Client: What surface does this nanobody cover on large ribosomal subunit protein bL21c from Guillardia theta?

The target sequence is: MKYAIIEASGKQFWVEPGRFYDFNSLNVEPGDKIALTRVLLINDNGNITVGKPCLDNVKVEATVLGHLRGQKVTVYKMQPKKKTRKKQGHRTNLTRLLIDNIIN

The starting binder is: DVQLVESGGGLVQAGGSLRLSCAASGFTFRSYTMYWGRQAPGKGREWVSGITYKRGNTFYASSVKGRFTISRDNAKNTLYLQMNNLKPEDTALYYCAKMGDYYDGGDYWGQGTQVTVSS

Predicted structure:
């Protein structure tokens, strides 16, 4: 089992190769391949290495799948559910990245 | 209205092949990244394969890489999944999915087509 904890936009993400995750919007295009270099921790088949704060020799390769906004859930309950309390900006612009590989 | 209608599922013997199709309507198909996902009994839904809209990059879950091939026909608004060398563990309900966008960040999933692989 291989995973990493990375930092992006002040948030930490637990990522595994072969999964996709939604990050705060990045200036990239769908199909681009990028590297995430702020890697705080890696687990390589039980061998855990922790950065100070980042691991210099580790990168996480990712493919950009596209851009989207954070969204409301599909309404499927018997009674109406409304999220109308405040006009806060609850929809954030996100970039979906497929984690291709963790290179260490 | 977004509509995704999967077809091509069925019962097949281990080692066999199936080709799934997903007919899409209600959106500009060529402008969206598309996926196949699946859900086995008693398990959560997992992604299987995806294809981007801009460059047509394809991606595969490690469990299907080398056996499955995703493709799209933008002229026919159709997504395909060619499944070869099927194994009993590939038994699942297979869903076509449209990636969310700026207006609706949630993925849209079809109703699914059942694939059953006998040993």
């Amino acid at each position: 089992m291989k995973y990493a904890i990375i930092e992006a936009s002040g948030k930490q993400f637990w990522v595994e190769p072969g999964r996709f995750y939604d990050f705060n919007s990045l200036n990239v295009e769908p199909g681009d391949k990028i590297a995430l270099t702020r890697v705080l921790l890696i687990n390589d088949n039980g061998n855990i290495t922790v950065g100070k704060p980042c691991l210099d020799n580790v990168k996480v390769e990712a493919t950009v799948l596209g851009h989207l906004r954070g969204q409301k859930v599909t309404v499927y309950k018997m009674q109406p559910k409304k999220k109308t309390r405040k006009k806060q900006g609850h929809r954030t612009n996100l970039t979906r990245l497929l984690i291709d590989n963790i290179i260490n | 209205d977004v509509q995704l209608v999967e077809s091509g599922g069925g019962l097949v013997q281990a080692g066999g092949s199936l080709r799934l199709s997903c007919a899409a309507s209600g959106f500009t198909f060529r402008s969206y990244t598309m996926y196949w996902g699946r859900q086995a009994p008693g398990k959560g839904r997992e992604w299987v394969s995806g294809i981007t809209y801009k460059r047509g990059n394809t991606f595969y879950a490690s469990s299907v890489k080398g056996r499955f091939t995703i493709s799209r026909d933008n002229a026919k608004n159709t997504l395909y999944l060619q499944m070869n060398n099927l194994k009993p563990e590939d038994t699942a309900l297979y869903y076509c999915a449209k990636m969310g966008d700026y207006y609706d960040g949630g993925d849209y999933w079809g109703q699914g087509t059942q694939v059953t692989v006998s040993s």

Consultant: It covers several strands and their adjoining loops. The target's Phe20, Leu65 and Leu98 form a hydrophobic patch, flanked by acidic Glu29 and Asp32 and by basic Arg69, Arg91 and Arg96. Numbering runs sequentially along each chain, without an antibody scheme. All structures and outcomes here are computed predictions, not experimental measurements.

Client: Give me a call on the first step, binder Arg55 to Ala with Tyr102 to Phe: keep, cut, or indifferent?

Consultant: Cut; predicted binding worsens against the template, meaning the best design so far. Arg55 in CDR2 forms a salt bridge with target Asp32, and Tyr102 in CDR3 rests against target Arg69 and Asn93. The variant cannot be placed reliably. Losing the charge may matter, but the two mutations are not separated.

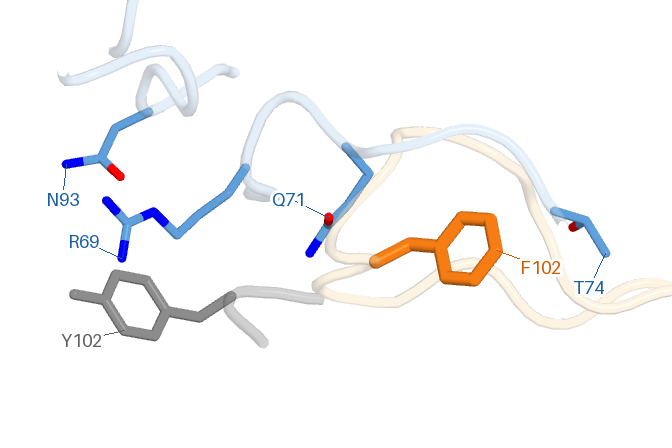
Tyr102 to Phe, overlaid on the template's pose near target Arg69 and Asn93, with the old side chain gray, the new one orange and target residues blue. Only one of the repeated predictions is pictured each time, with dashes for its possible hydrogen bonds; the text goes by what most predictions agree on, which may be fewer bonds.

Client: True or false: the Met99 to Tyr variant is predicted to bind less tightly than the template.

Consultant: True, far less tightly. Met99 in CDR3 lies against target Leu65, Gly66, His67 and Arg96. Tyrosine leaves the binding mode uncertain, perhaps because a rigid ring cannot follow this surface as flexible methionine does.

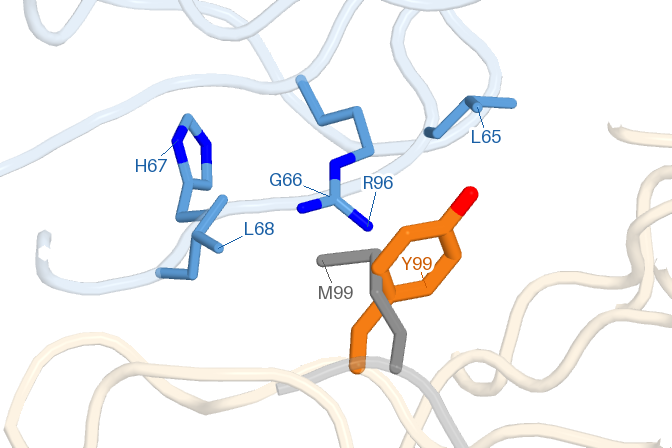
Met99 to Tyr, with target Leu65, Gly66, His67 and Arg96.

Client: I wonder whether Arg55 to Lys makes this a weaker binder.

Consultant: Not weaker, just about equivalent in the prediction. Lysine keeps both the contact with target Gly31 and the salt bridge to Asp32, so either positive side chain seems to serve. The template retains arginine.

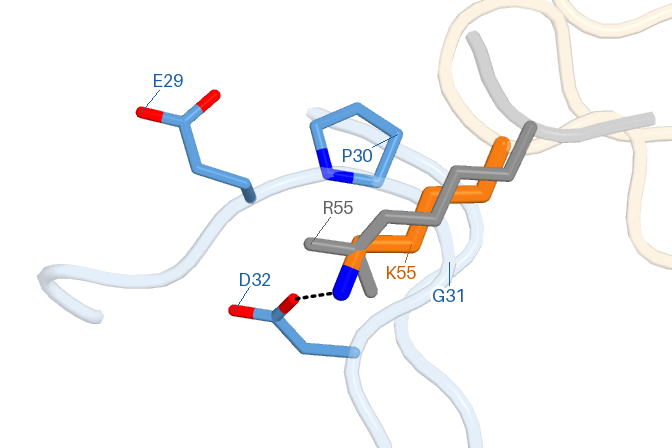
Arg55 to Lys, beside target Gly31 and Asp32.

Client: Up, down, or flat: how does Asp101 to Ser affect predicted binding?

Consultant: Flat, so the template stands. Asp101 makes a backbone-to-backbone hydrogen bond with target Arg69, whereas serine only grazes His67, Leu68 and Arg69. Binder Met99 also loses target His67, and binder Tyr103 its hydrogen bond to Arg91. The contacts don't explain why these losses are tolerated.

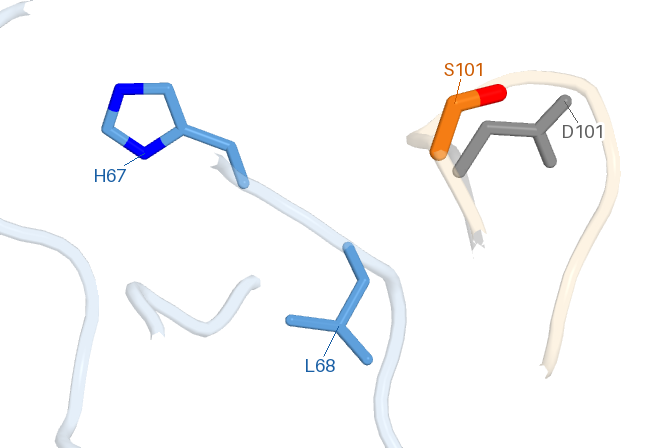
Asp101 to Ser, near target His67 and Leu68.

Client: Is binding lost with Lys54 to Asn?

Consultant: Yes, modelled binding declines. Lys54 in CDR2 pairs with target Glu29 and leans on Pro30. The variant has no dependable placement; shorter, neutral asparagine cannot form that salt bridge, a plausible cause.

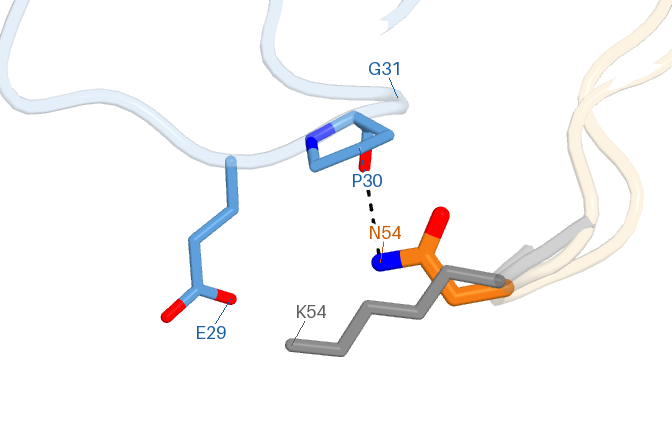
Lys54 to Asn, with target Glu29, Pro30 and Gly31.

Client: Keep, cut, or indifferent on Gly106 to His?

Consultant: Indifferent; predicted binding is flat, and glycine stays. Neither residue at this CDR3 position steadily touches the target, which may leave room for the ring. Binder Tyr102 loses target Arg69 and binder Tyr103 its bond to Arg91, without evident cost.

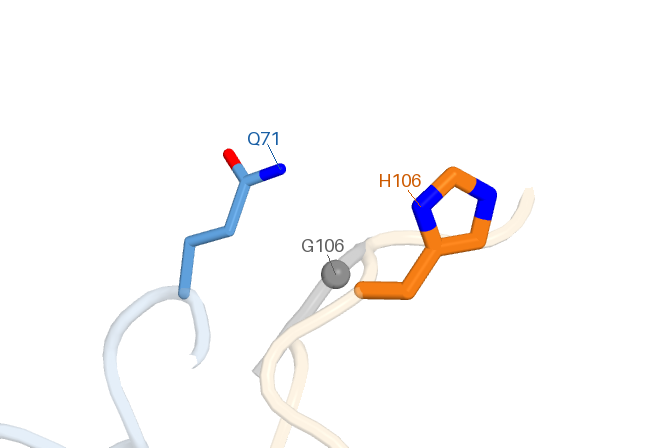
Gly106 to His, with target Gln71.

Client: True or false: Lys54 to Ser with Tyr102 to Gly binds less tightly than the template.

Consultant: True, it is expected to bind less tightly. The mutations remove the charge facing target Glu29 and the ring against Arg69 and Asn93, and the resulting arrangement is uncertain. Either loss could be responsible, as could a floppier CDR3.

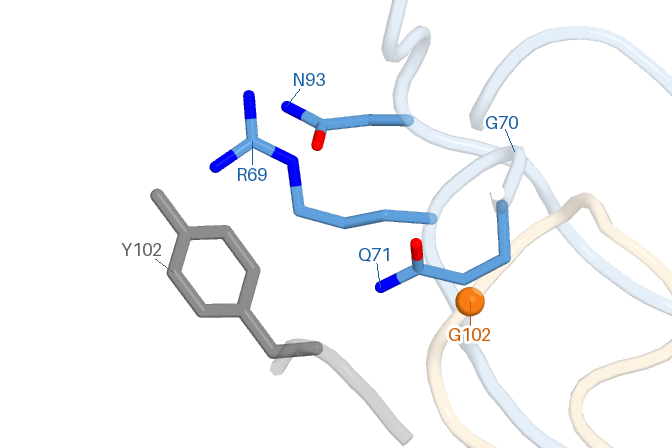
Tyr102 to Gly, overlaid on the template's pose near target Arg69 and Asn93.

Client: Might you tell me if Tyr35 to Arg makes a weaker binder?

Consultant: Yes, a far weaker one by prediction. Tyr35 in CDR1 sits against target Phe20 and Leu65 and hydrogen bonds to Arg96. Arginine yields no trustworthy complex, probably because it strips aromatic cover from the hydrophobic patch and brings positive charge near Arg96.

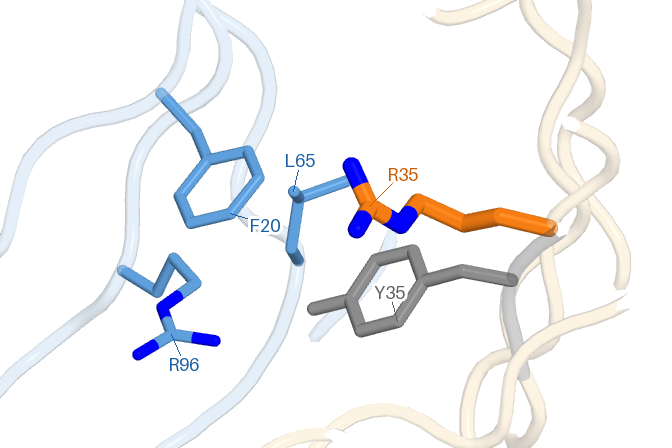
Tyr35 to Arg, with target Phe20, Leu65 and Arg96.

Client: Answer with up, down, or flat: what does Asp104 to Pro do?

Consultant: Up in predicted binding, and this becomes the template. Asp104 only brushes target Arg91, while proline settles against Gln71. Binder Thr52, Lys54 and Tyr102 gain packing with target Gly31, Glu29 and Arg91, respectively, though Met99 loses target His67 and Tyr103 its bond to Arg91. Proline restricts the backbone and may hold CDR3 in a suitable shape.

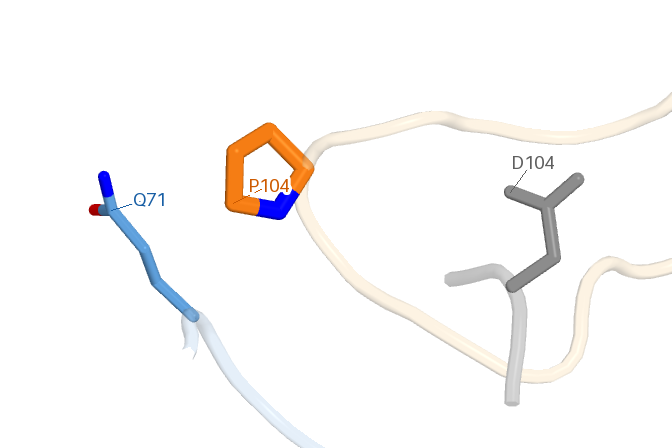
Asp104 to Pro beside target Gln71, with the earlier binder overlaid on the variant's pose.

Client: Is binding lost with Lys54 to Val?

Consultant: Yes, computed binding declines. Valine still touches target Pro30 but gives up the packing and salt bridge with Glu29, and framework Trp47 loses its hold on target Gly18. A short hydrophobic side chain apparently cannot replace lysine's reach and charge.

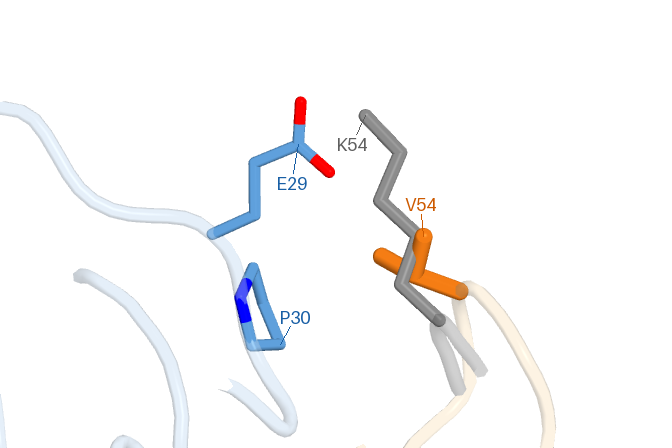
Lys54 to Val, with target Glu29 and Pro30.

Client: Your call on Tyr32 to Ala: keep, cut, or indifferent?

Consultant: Cut; predicted binding worsens, although neither residue makes a steady target contact. Binder Thr52 loses target Gly31, while binder Phe59, Met99 and Tyr103 gain target Thr63, His67 and Leu94, respectively. These shifts don't explain the result; the CDR1 ring may support the binder's own loops.

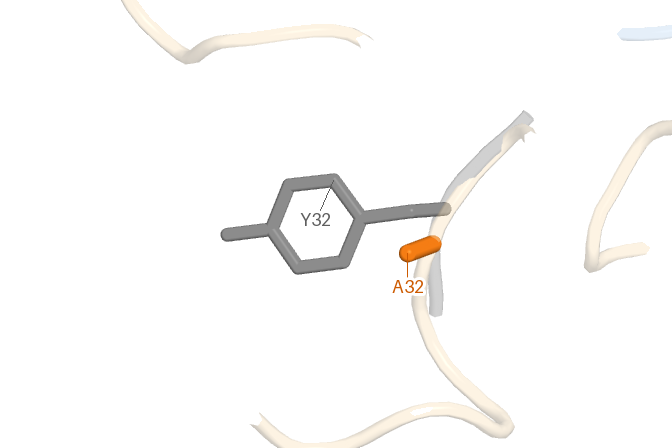
Tyr32 to Ala, with no target residue close enough to draw.

Client: True or false: Thr52 to Ser binds less tightly than the template.

Consultant: True, and the predicted drop is large. Thr52 in CDR2 nestles against target Pro30 and Gly31, while the serine variant cannot be positioned with confidence. Serine keeps the hydroxyl but lacks the methyl, suggesting that this small group fills space or steadies the loop.

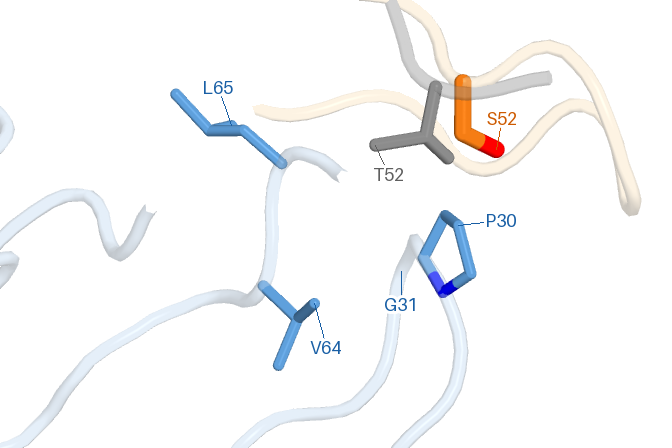
Thr52 to Ser, with target Pro30, Gly31 and Leu65.

Client: I wonder if Tyr103 to Lys weakens the binder.

Consultant: Not weaker; predicted stronger, in fact, and it becomes the template. Tyr103 makes backbone hydrogen bonds with target Arg69 and Gln71. Lysine keeps only the first but adds contact with target Leu94, while binder Lys54 loses its packing against Glu29. Lysine's hydrocarbon stem may suit the leucine, and its charge the target's nearby Asp22.

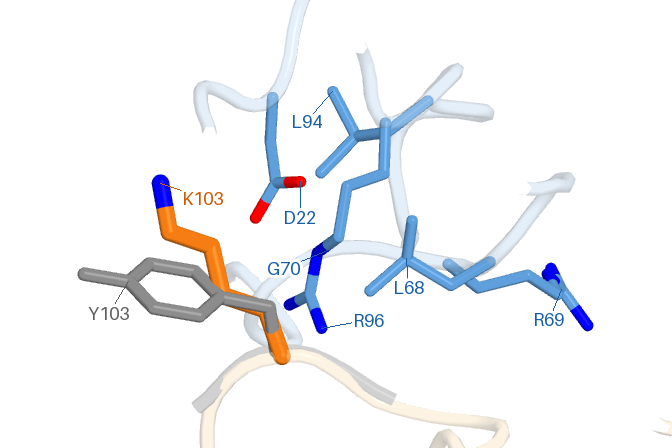
Tyr103 to Lys, with target Asp22, Arg69 and Leu94.

Client: Up, down, or flat for the step combining Arg55 to Lys and Asn57 to Thr?

Consultant: Up, by a large predicted margin, and both enter the template. By now Arg55 has no steady target contact, whereas lysine meets target Gly31 and forms a salt bridge with Asp32. Thr57, like asparagine, touches Gly31 and hydrogen bonds to its backbone, and binder Thr52 gains target Leu65. The recovered bridge may help, but Lys55 alone is neutral on the starting template, so neither mutation can take sole credit.

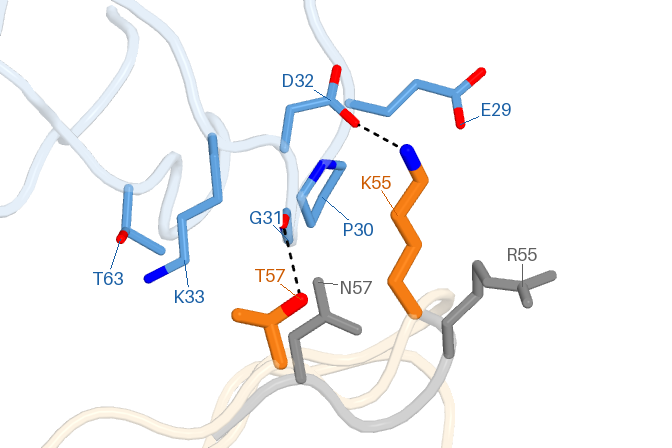
Arg55 to Lys and Asn57 to Thr, with target Gly31, Asp32 and Thr63.

Client: Is binding lost with Met99 to Gln?

Consultant: Yes, predicted binding falls steeply. Methionine now covers target Leu65, Gly66, Leu68 and Arg96. Glutamine trades that for a hydrogen bond to the backbone of target His67, and binder Lys103 gains a backbone bond with Gln71. The side chains are similar in size, so hydrophobic contact seems worth more here than those bonds.

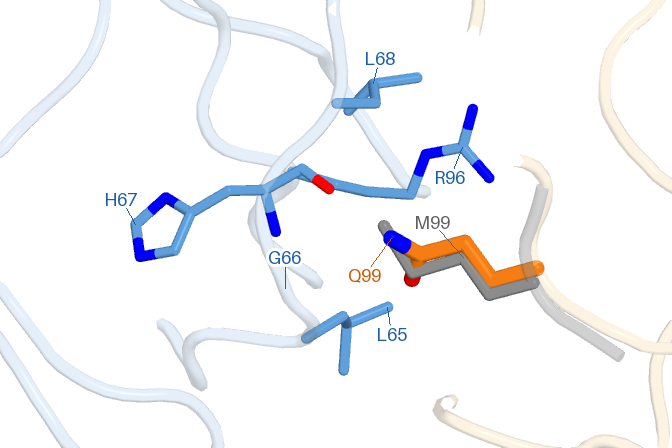
Met99 to Gln, with target Leu65, His67, Leu68 and Arg96.

Client: Give me a call on Lys54 to Trp: keep, cut, or indifferent?

Consultant: Cut; modelled binding worsens greatly, with no reliable placement. Lys54 only skims target Glu29 and Pro30 in this template, so lost contacts hardly explain the size of the drop. The bulky ring may crowd that loop, and lysine's charge may help even at a distance.

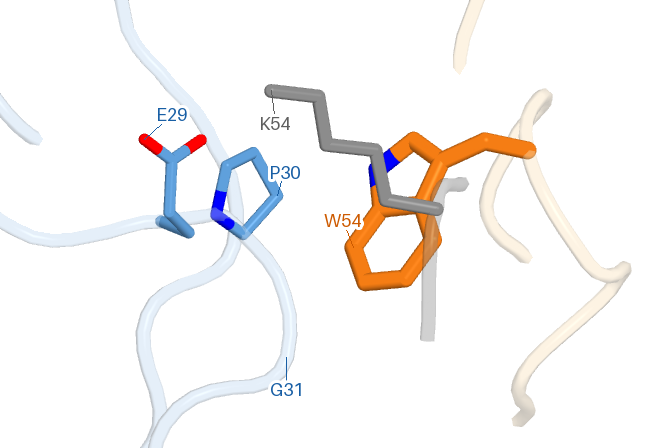
Lys54 to Trp, with target Glu29, Pro30 and Gly31.

Client: Which design comes out best overall?

Consultant: The one carrying Arg55 to Lys, Asn57 to Thr, Tyr103 to Lys and Asp104 to Pro. It is predicted to bind far better than the start, with a confidently modelled interface.

Its sequence is: DVQLVESGGGLVQAGGSLRLSCAASGFTFRSYTMYWGRQAPGKGREWVSGITYKKGTTFYASSVKGRFTISRDNAKNTLYLQMNNLKPEDTALYYCAKMGDYKPGGDYWGQGTQVTVSS

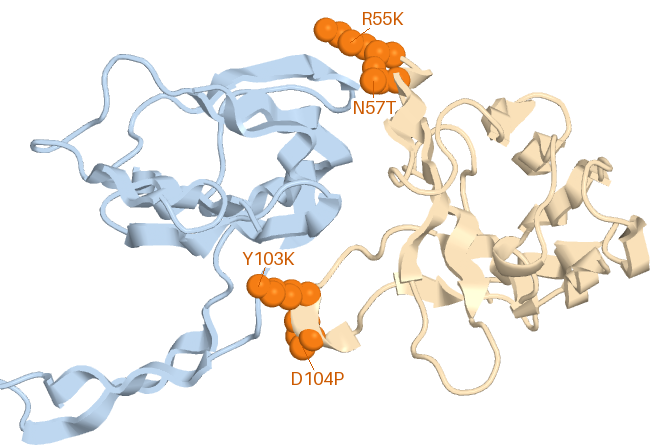
The whole final complex, with the target pale blue, the binder pale orange and side chains that differ from the start as orange spheres.

Client: What does this target want from a binder?

Consultant: The predictions favor aromatic binder residues Tyr35, Trp47 and Phe59 over the target's hydrophobic patch, with flexible, nonpolar Met99 against target Leu65 and Leu68. Along target Glu29 to Asp32, they favor compact threonines at binder positions 52 and 57 and lysines at 54 and 55.

In CDR3, they favor Pro104 against target Gly70 and Gln71, and Lys103, which in the final complex touches target Leu94 and forms a salt bridge with Asp22. The backbones of binder Asp101 and Lys103 hold target Arg69, while binder Asp107 pairs with Arg96.

They disfavor arginine at binder position 35, tyrosine or glutamine at 99, serine at 52, uncharged replacements at 54, and trimming Tyr32 to alanine, even though it makes no steady contact with the target.